# Designing a nanobody against a DUF7689 domain-containing protein

The target is a DUF7689 domain-containing protein from the Terrabacteria group: MNGRLEYRKLLRFPNLENTEYEVTSEETVDYNCFAFVAGEEDCRWDPVDPDGYWPDGVPRELTLDAFIKAYQTIGYECCDNGEIEPGFQKIAIYTYNGEPQHAAIQEENGMWKSKLGDWEDIQHELKGLENPNYYGVVQQILKRPVNLLK

The starting nanobody, numbered sequentially along its chain, is: QVQLVESGGGLVQAGGSLRLSCAASGATSSLDEVTWFRQAPGKEREFVAAVLWGDGRTTYLPSVKGRFTISRDNAKNTVYLQMSSLKPEDTAVYYCGGLVLISGFAFSTKEYWGQGTQVTVSS

Backbone model:
Amino acid sequence: MNGRLEYRKLLRFPNLENTEYEVTSEETVDYNCFAFVAGEEDCRWDPVDPDGYWPDGVPRELTLDAFIKAYQTIGYECCDNGEIEPGFQKIAIYTYNGEPQHAAIQEENGMWKSKLGDWEDIQHELKGLENPNYYGVVQQILKRPVNLLK
Amino acid sequence: QVQLVESGGGLVQAGGSLRLSCAASGATSSLDEVTWFRQAPGKEREFVAAVLWGDGRTTYLPSVKGRFTISRDNAKNTVYLQMSSLKPEDTAVYYCGGLVLISGFAFSTKEYWGQGTQVTVSS
């Protein structure tokens, strides 16, 4: 494994050709991107699938507001930018046609990490996974104090 | 479940043409992408061409662009790879792969593969 995505996977993410990225895991179906940014690698966060995990008390809806509320249950609050902010952990929610489709978590060096569906984890630039057909655009940044990470 | 069966391989002289078929059956309404790969002995599997179901986009390995055309026939649930101007280096087992969309949410997918069809290009 050379840290590169298979060519066919790259065609779904047009910004990766001109940005920094590296594959950081094997493929797995054990978790999705939303669980991954919550620090979970043994479940799938999914408000639509009745077998998917979703926080109690949060509407099971594919809406930005519901996803914001879901991450608020683990200490996140809305934030207006993805810049490194000492003392804080940030995540980003991507939306396509107004619906959440992807999430990424910020690393200490300002790069981002996320899970590509059932494919690999990937380290990438924040806008490296934007695309007009699938993940859409970064729509919301959230942050929480690092001392809540456990 | 989706089943994929390739056909149309064979022996052809350099400069010749072949059309490969990938017939899909089963739960085909959830297909999101069909991809042709190839694998020569002792080499890793190589992407050749793909067609995306949602928007009909196609893409090609640069070395085959202009020589190969991927297309689909929705009525037959079949994807074709029209190969022309074949070269000895195109010799390989050609596999059809399908991505099935488990959920539209976060592109949760599952991959299915055919058994392959041999293409041999003689010089």

All structures and binding outcomes here are computer predictions, not measurements.

## CDR1, CDR3 and the CDR2 edge

Step 1 combines D32->E in CDR1 with T109->F in CDR3, which renders the binder neither more nor less potent in the prediction. Binder D32 forms a salt bridge with target R12, whereas the longer E32 only grazes target R12 and Y134. Binder T109 hardly reaches target D118 and W119, while F109 rests against target R12. A loss and a gain may cancel, but this step cannot separate them. The starting design remains the reference, meaning the best design so far, on which each new variant is built and against which it is judged.

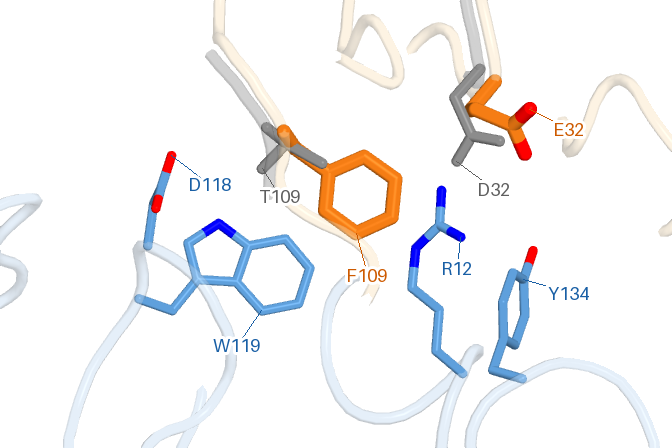
D32->E and T109->F near target R12, D118, W119 and Y134, with old side chains in gray, new ones in orange and target residues in blue. Throughout, dashed lines are the polar contacts of just the one model drawn; a bond that most other predictions lack is treated as absent in the text.

In step 2, variant T59->S in CDR2 is predicted to be affinity-preserving. Both side chains lie against target L11, so threonine's extra methyl group seems to add little. The reference keeps T59.

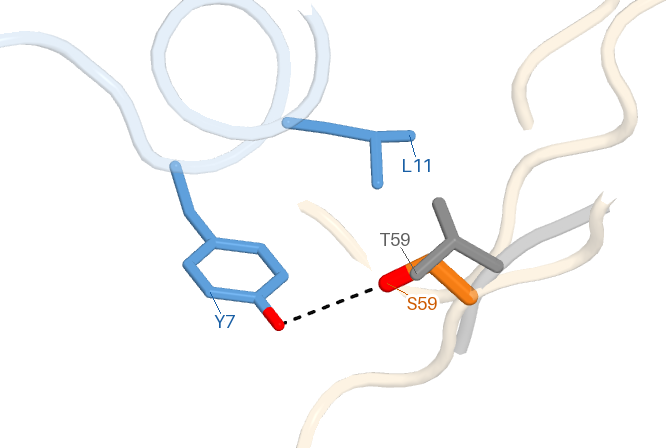
T59->S beside target Y7 and L11.

Step 3 pairs E33->S in CDR1 with A106->S in CDR3; think of it as a predicted upgrade to binding. Binder E33 makes salt bridges with target R8 and R12, while S33 has no lasting contact. Binder A106 leans on target F34, while S106 hydrogen-bonds to target N32. Elsewhere, binder T59 meets target Y7, and target D118 gains a backbone-to-backbone hydrogen bond with binder F107 and a hydrogen bond with binder S108.

A better-seated CDR3 may outweigh the lost salt bridges, but neither mutation can be credited alone. Both enter the new reference.

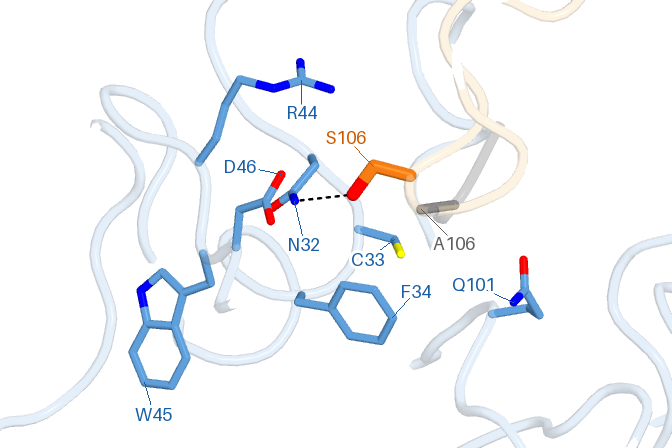
A106->S among target N32, F34, R44, D46 and Q101.

## Around target R8, L11 and R12

In step 4, the L52->R variant, modelled in complex with the target, is seemingly a weaker binder. Binder L52, in CDR2, sits against L11 and R12 in a helical part of the target. Arginine keeps target L11 but exchanges R12 for Y134. A positive charge is plausibly unwelcome beside another arginine, whose aliphatic stem suits a nonpolar partner. L52 stays.

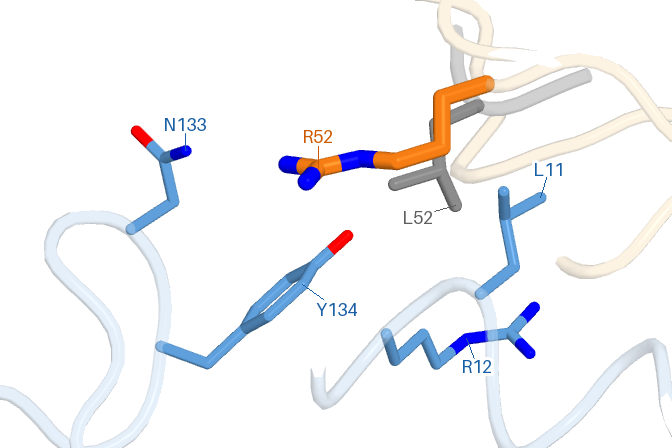
L52->R near target L11, R12, N133 and Y134.

In step 5, S33->D renders the binder more potent in the prediction. Where serine has no stable partner, aspartate nestles against target R8 and R12 and forms salt bridges with both. Binder T35 also gains a hydrogen bond to target R8, although binder F105 loses target F67 and binder S106 loses its bond to target N32.

The original glutamate bridges the same arginines, so charge is probably only part of the explanation. The shorter aspartate may pair with them at a spacing that better suits the rest of the interface. D33 joins the reference.

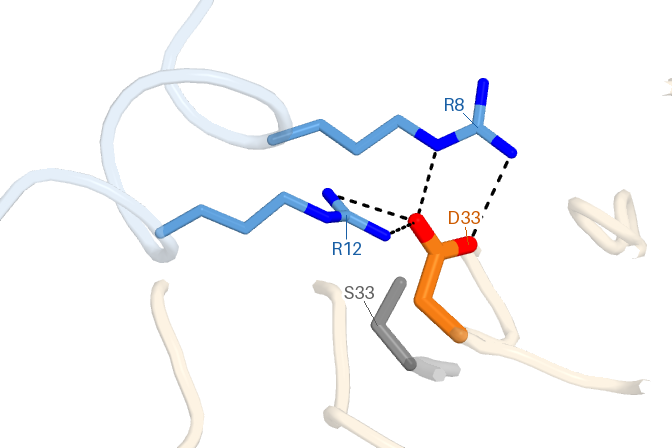
S33->D with target R8 and R12.

In step 6, variant L52->Y is predicted to be strongly affinity-lowering. Tyrosine retains leucine's contacts with target L11 and R12 and adds a hydrogen bond to R12, while binder L101 gains contact with target Y134. These contacts do not explain the loss. The ring may be too bulky for the site, and an added hydrogen bond evidently guarantees nothing. The reference keeps L52.

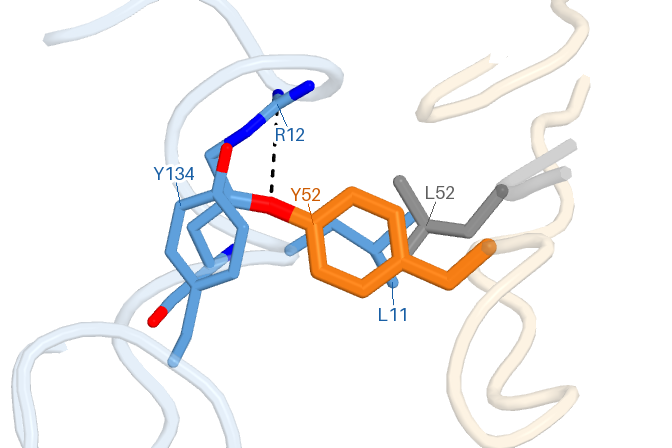
L52->Y beside target L11, R12 and Y134.

Step 7 makes T58->G in CDR2; think of it as neutral for predicted binding. Either residue only brushes target L11, so removing the side chain appears to cost little. Binder F105 regains target F67 without a clear benefit, and T58 is retained.

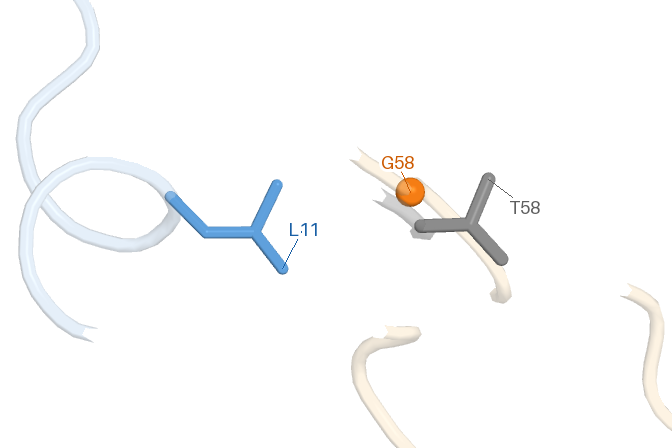
T58->G near target L11.

## Between target R12 and the Y134 loop

In step 8, the S106->R variant, modelled with the target, is seemingly no different as a binder. Binder S106 now has only glancing contacts with target N32, Q101, G117 and Y135, whereas arginine reaches out to lie against target Y134. The position appears to tolerate both small and long polar side chains. The reference keeps S106.

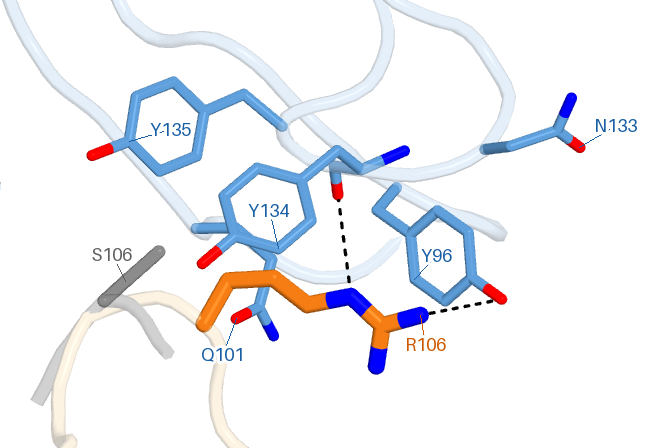
S106->R among target Y96, Q101, N133, Y134 and Y135.

In step 9, L52->E renders the binder far less potent in the prediction. Leucine covers target L11 and R12, but the glutamate variant cannot be placed reliably on the target, so there are no new contacts to read. Although an acid might seem a natural partner for target R12, burying it against L11 probably costs too much in lost hydration. L52 stays, and arginine, tyrosine and glutamate together suggest that the site favors a medium-sized nonpolar residue.

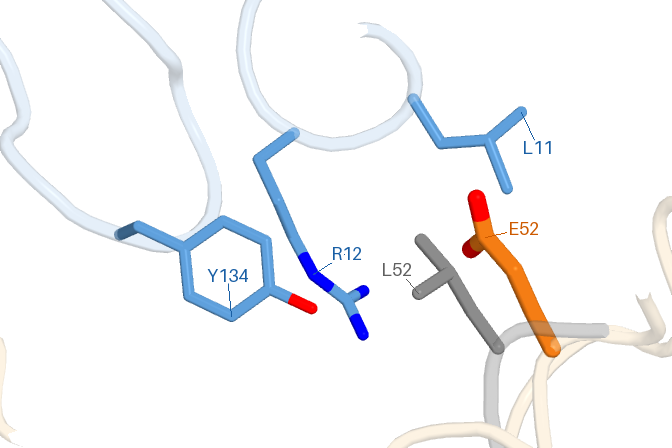
L52->E with target L11, R12 and Y134.

In step 10, variant D32->E, now on its own, is computed to be affinity-lowering. In the reference, binder D32 forms a salt bridge with target R12 and both hydrogen-bonds to and rests on target Y134. Glutamate keeps only the hydrogen bond. Its neighbors loosen too: binder D33 and L52 lose their packing against target R12, and binder T35 loses its bond to target R8, though binder F105 recovers target F67.

Because the charge is unchanged, the extra methylene is the likely cause, displacing a closely fitted network. D32 stays.

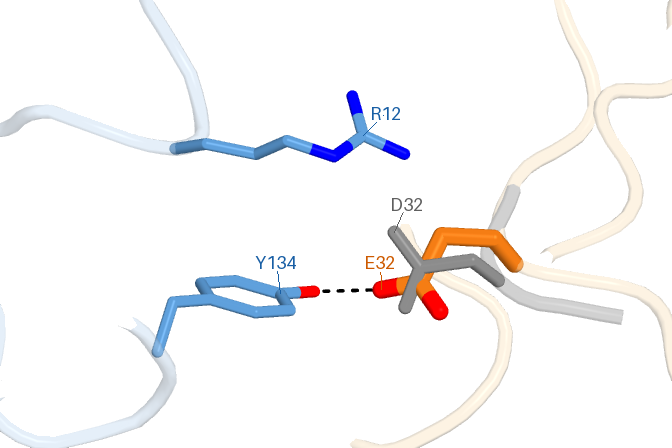
D32->E beside target R12 and Y134.

Step 11 makes D32->I; think of it as a large downgrade to predicted binding. Isoleucine lies against target R12 and Y134 and has a backbone hydrogen bond with R12, but aspartate's salt bridge and its bond to Y134 are gone. Target R8 also loses its salt bridge with binder D33 and its hydrogen bond with binder T35.

Renewed contacts from binder F105 to target F67 and from binder S106 to target N32 do not compensate. Position 32 seems to need both the charge and the short reach of aspartate, which the reference keeps.

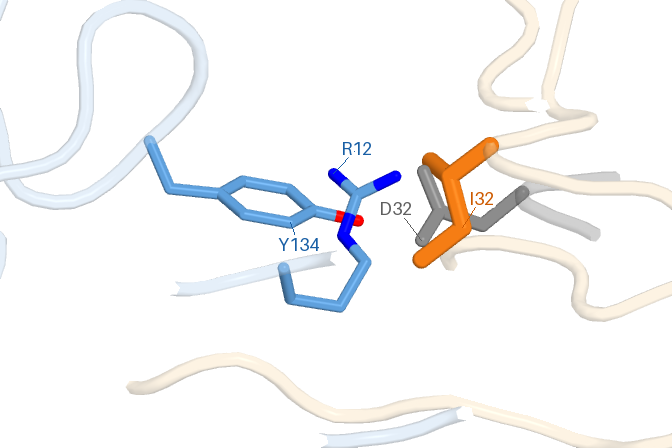
D32->I beside target R12 and Y134.

## CDR3 and the base of CDR2

In step 12, the F105->W variant, modelled in the complex, seems to bind about as well as the reference. In this comparison binder F105 has no persistent contact, while tryptophan settles onto target F34, D46, P47, L62 and F67. This mostly hydrophobic patch suits an aromatic ring, yet the added contacts bring no clear gain. Phenylalanine reaches much of the same patch in the starting design, so it may already be able to do the job. F105 is retained.

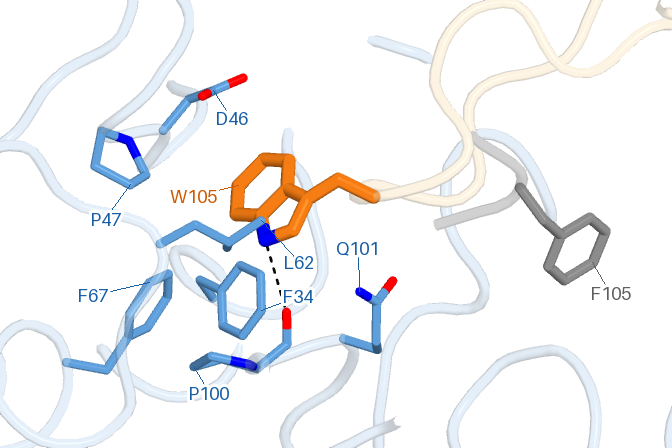
F105->W among target F34, D46, P47, L62 and F67, with the old binder laid onto the new pose.

In step 13, F107->M with S108->T leaves the binder's predicted potency about where it is. Binder F107 only skims target D118 here, while methionine fits against target W119, Y134 and Y135. At binder position 108, serine and threonine both make marginal contact with target R44 and D118. Binder F105 again picks up target F67.

Methionine is a good partner for aromatic rings, so the contacts do not explain the lack of a gain. Neither mutation is carried forward.

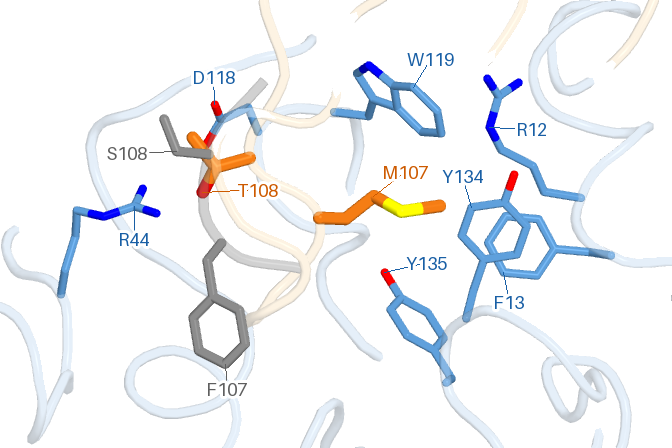
F107->M and S108->T near target R44, D118, W119, Y134 and Y135, with the old binder laid onto the new pose.

In step 14, the variant carrying A50->R and S108->V is predicted to be sharply affinity-lowering. In the reference, binder A50 just reaches target L11, and binder S108 just reaches target R44 and D118. The variant has no dependable bound structure.

An arginine replacing the small alanine could crowd the interface and repel target R8 and R12, while valine removes a hydroxyl near charged target residues. Either or both may be responsible, and the reference is unchanged.

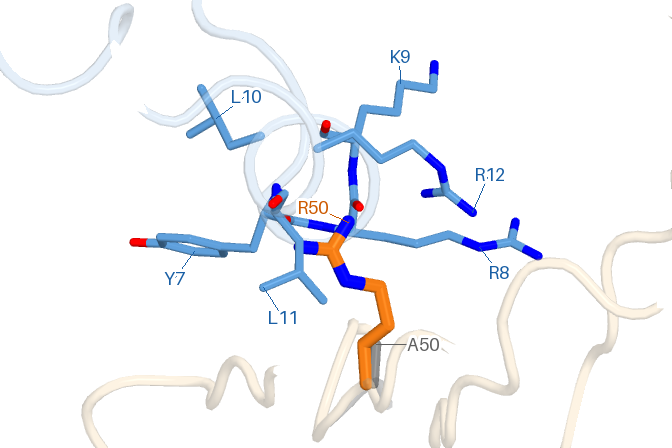
A50->R near target Y7, R8, L11 and R12, with the variant laid onto the earlier design's pose.

Step 15 makes T109->F alone; think of it as a large upgrade to predicted binding. Threonine scarcely meets target D118, whereas phenylalanine presses against target R12 and W119. Binder F105 also regains target F67. The new ring plausibly fills space between the arginine and the tryptophan, both of which offer flat surfaces to an aromatic partner. F109 joins the reference.

The same mutation brings no net gain in step 1, where it accompanies D32->E. Step 10 suggests that this partner masks its benefit, although binder positions 33 and 106 also differ between the two backgrounds.

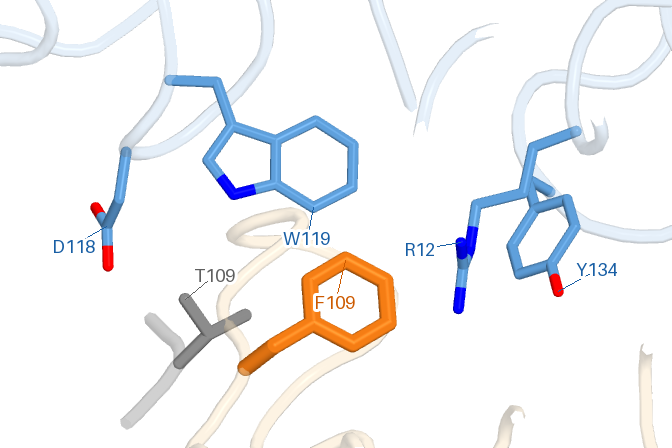
T109->F among target R12, D118, W119 and Y134.

## The whole interface

The best design overall carries E33->D, A106->S and T109->F. It has a confidently modelled interface and is predicted to bind far better than the starting nanobody.

Its sequence is: QVQLVESGGGLVQAGGSLRLSCAASGATSSLDDVTWFRQAPGKEREFVAAVLWGDGRTTYLPSVKGRFTISRDNAKNTVYLQMSSLKPEDTAVYYCGGLVLISGFSFSFKEYWGQGTQVTVSS

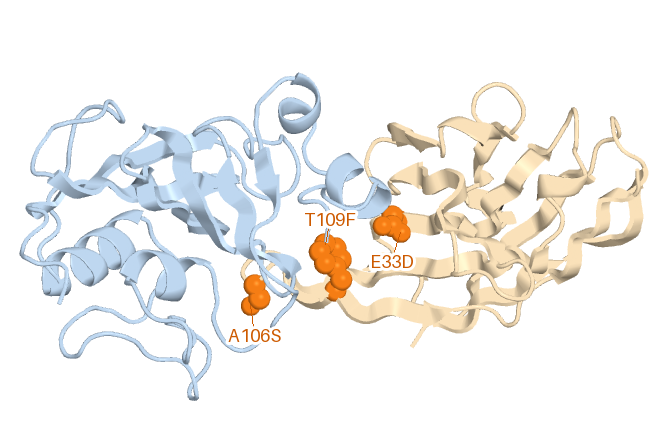
The final complex, with the target in pale blue, the binder in pale orange and the side chains that differ from the start as orange spheres.

The predictions favor a binder organized around target R8 and R12. Short acidic side chains suit binder positions 32 and 33, with D32 linking target R12 to Y134 and D33 bridging both arginines. Binder T35 and E111 add polar contacts to target R8, and binder F37, F47 and L99 pack around it, though none of these is varied. Binder position 52 favors leucine against target L11 and R12, and position 109 favors an aromatic ring against target R12 and W119.

In the final model, binder F105 covers the patch around target F34, and binder F107 lies among target F13, W119, Y134 and Y135. Both positions accept the other large nonpolar residue tried, and the conservative change at 108 and the substitutions at 58 and 59 also make little difference.

The predictions disfavor lengthening or removing the acid at binder position 32, placing a charge or a bulky ring at 52, and combining arginine at 50 with valine at 108. Above all, they favor surrounding target R12 with short acids and well-fitted nonpolar side chains.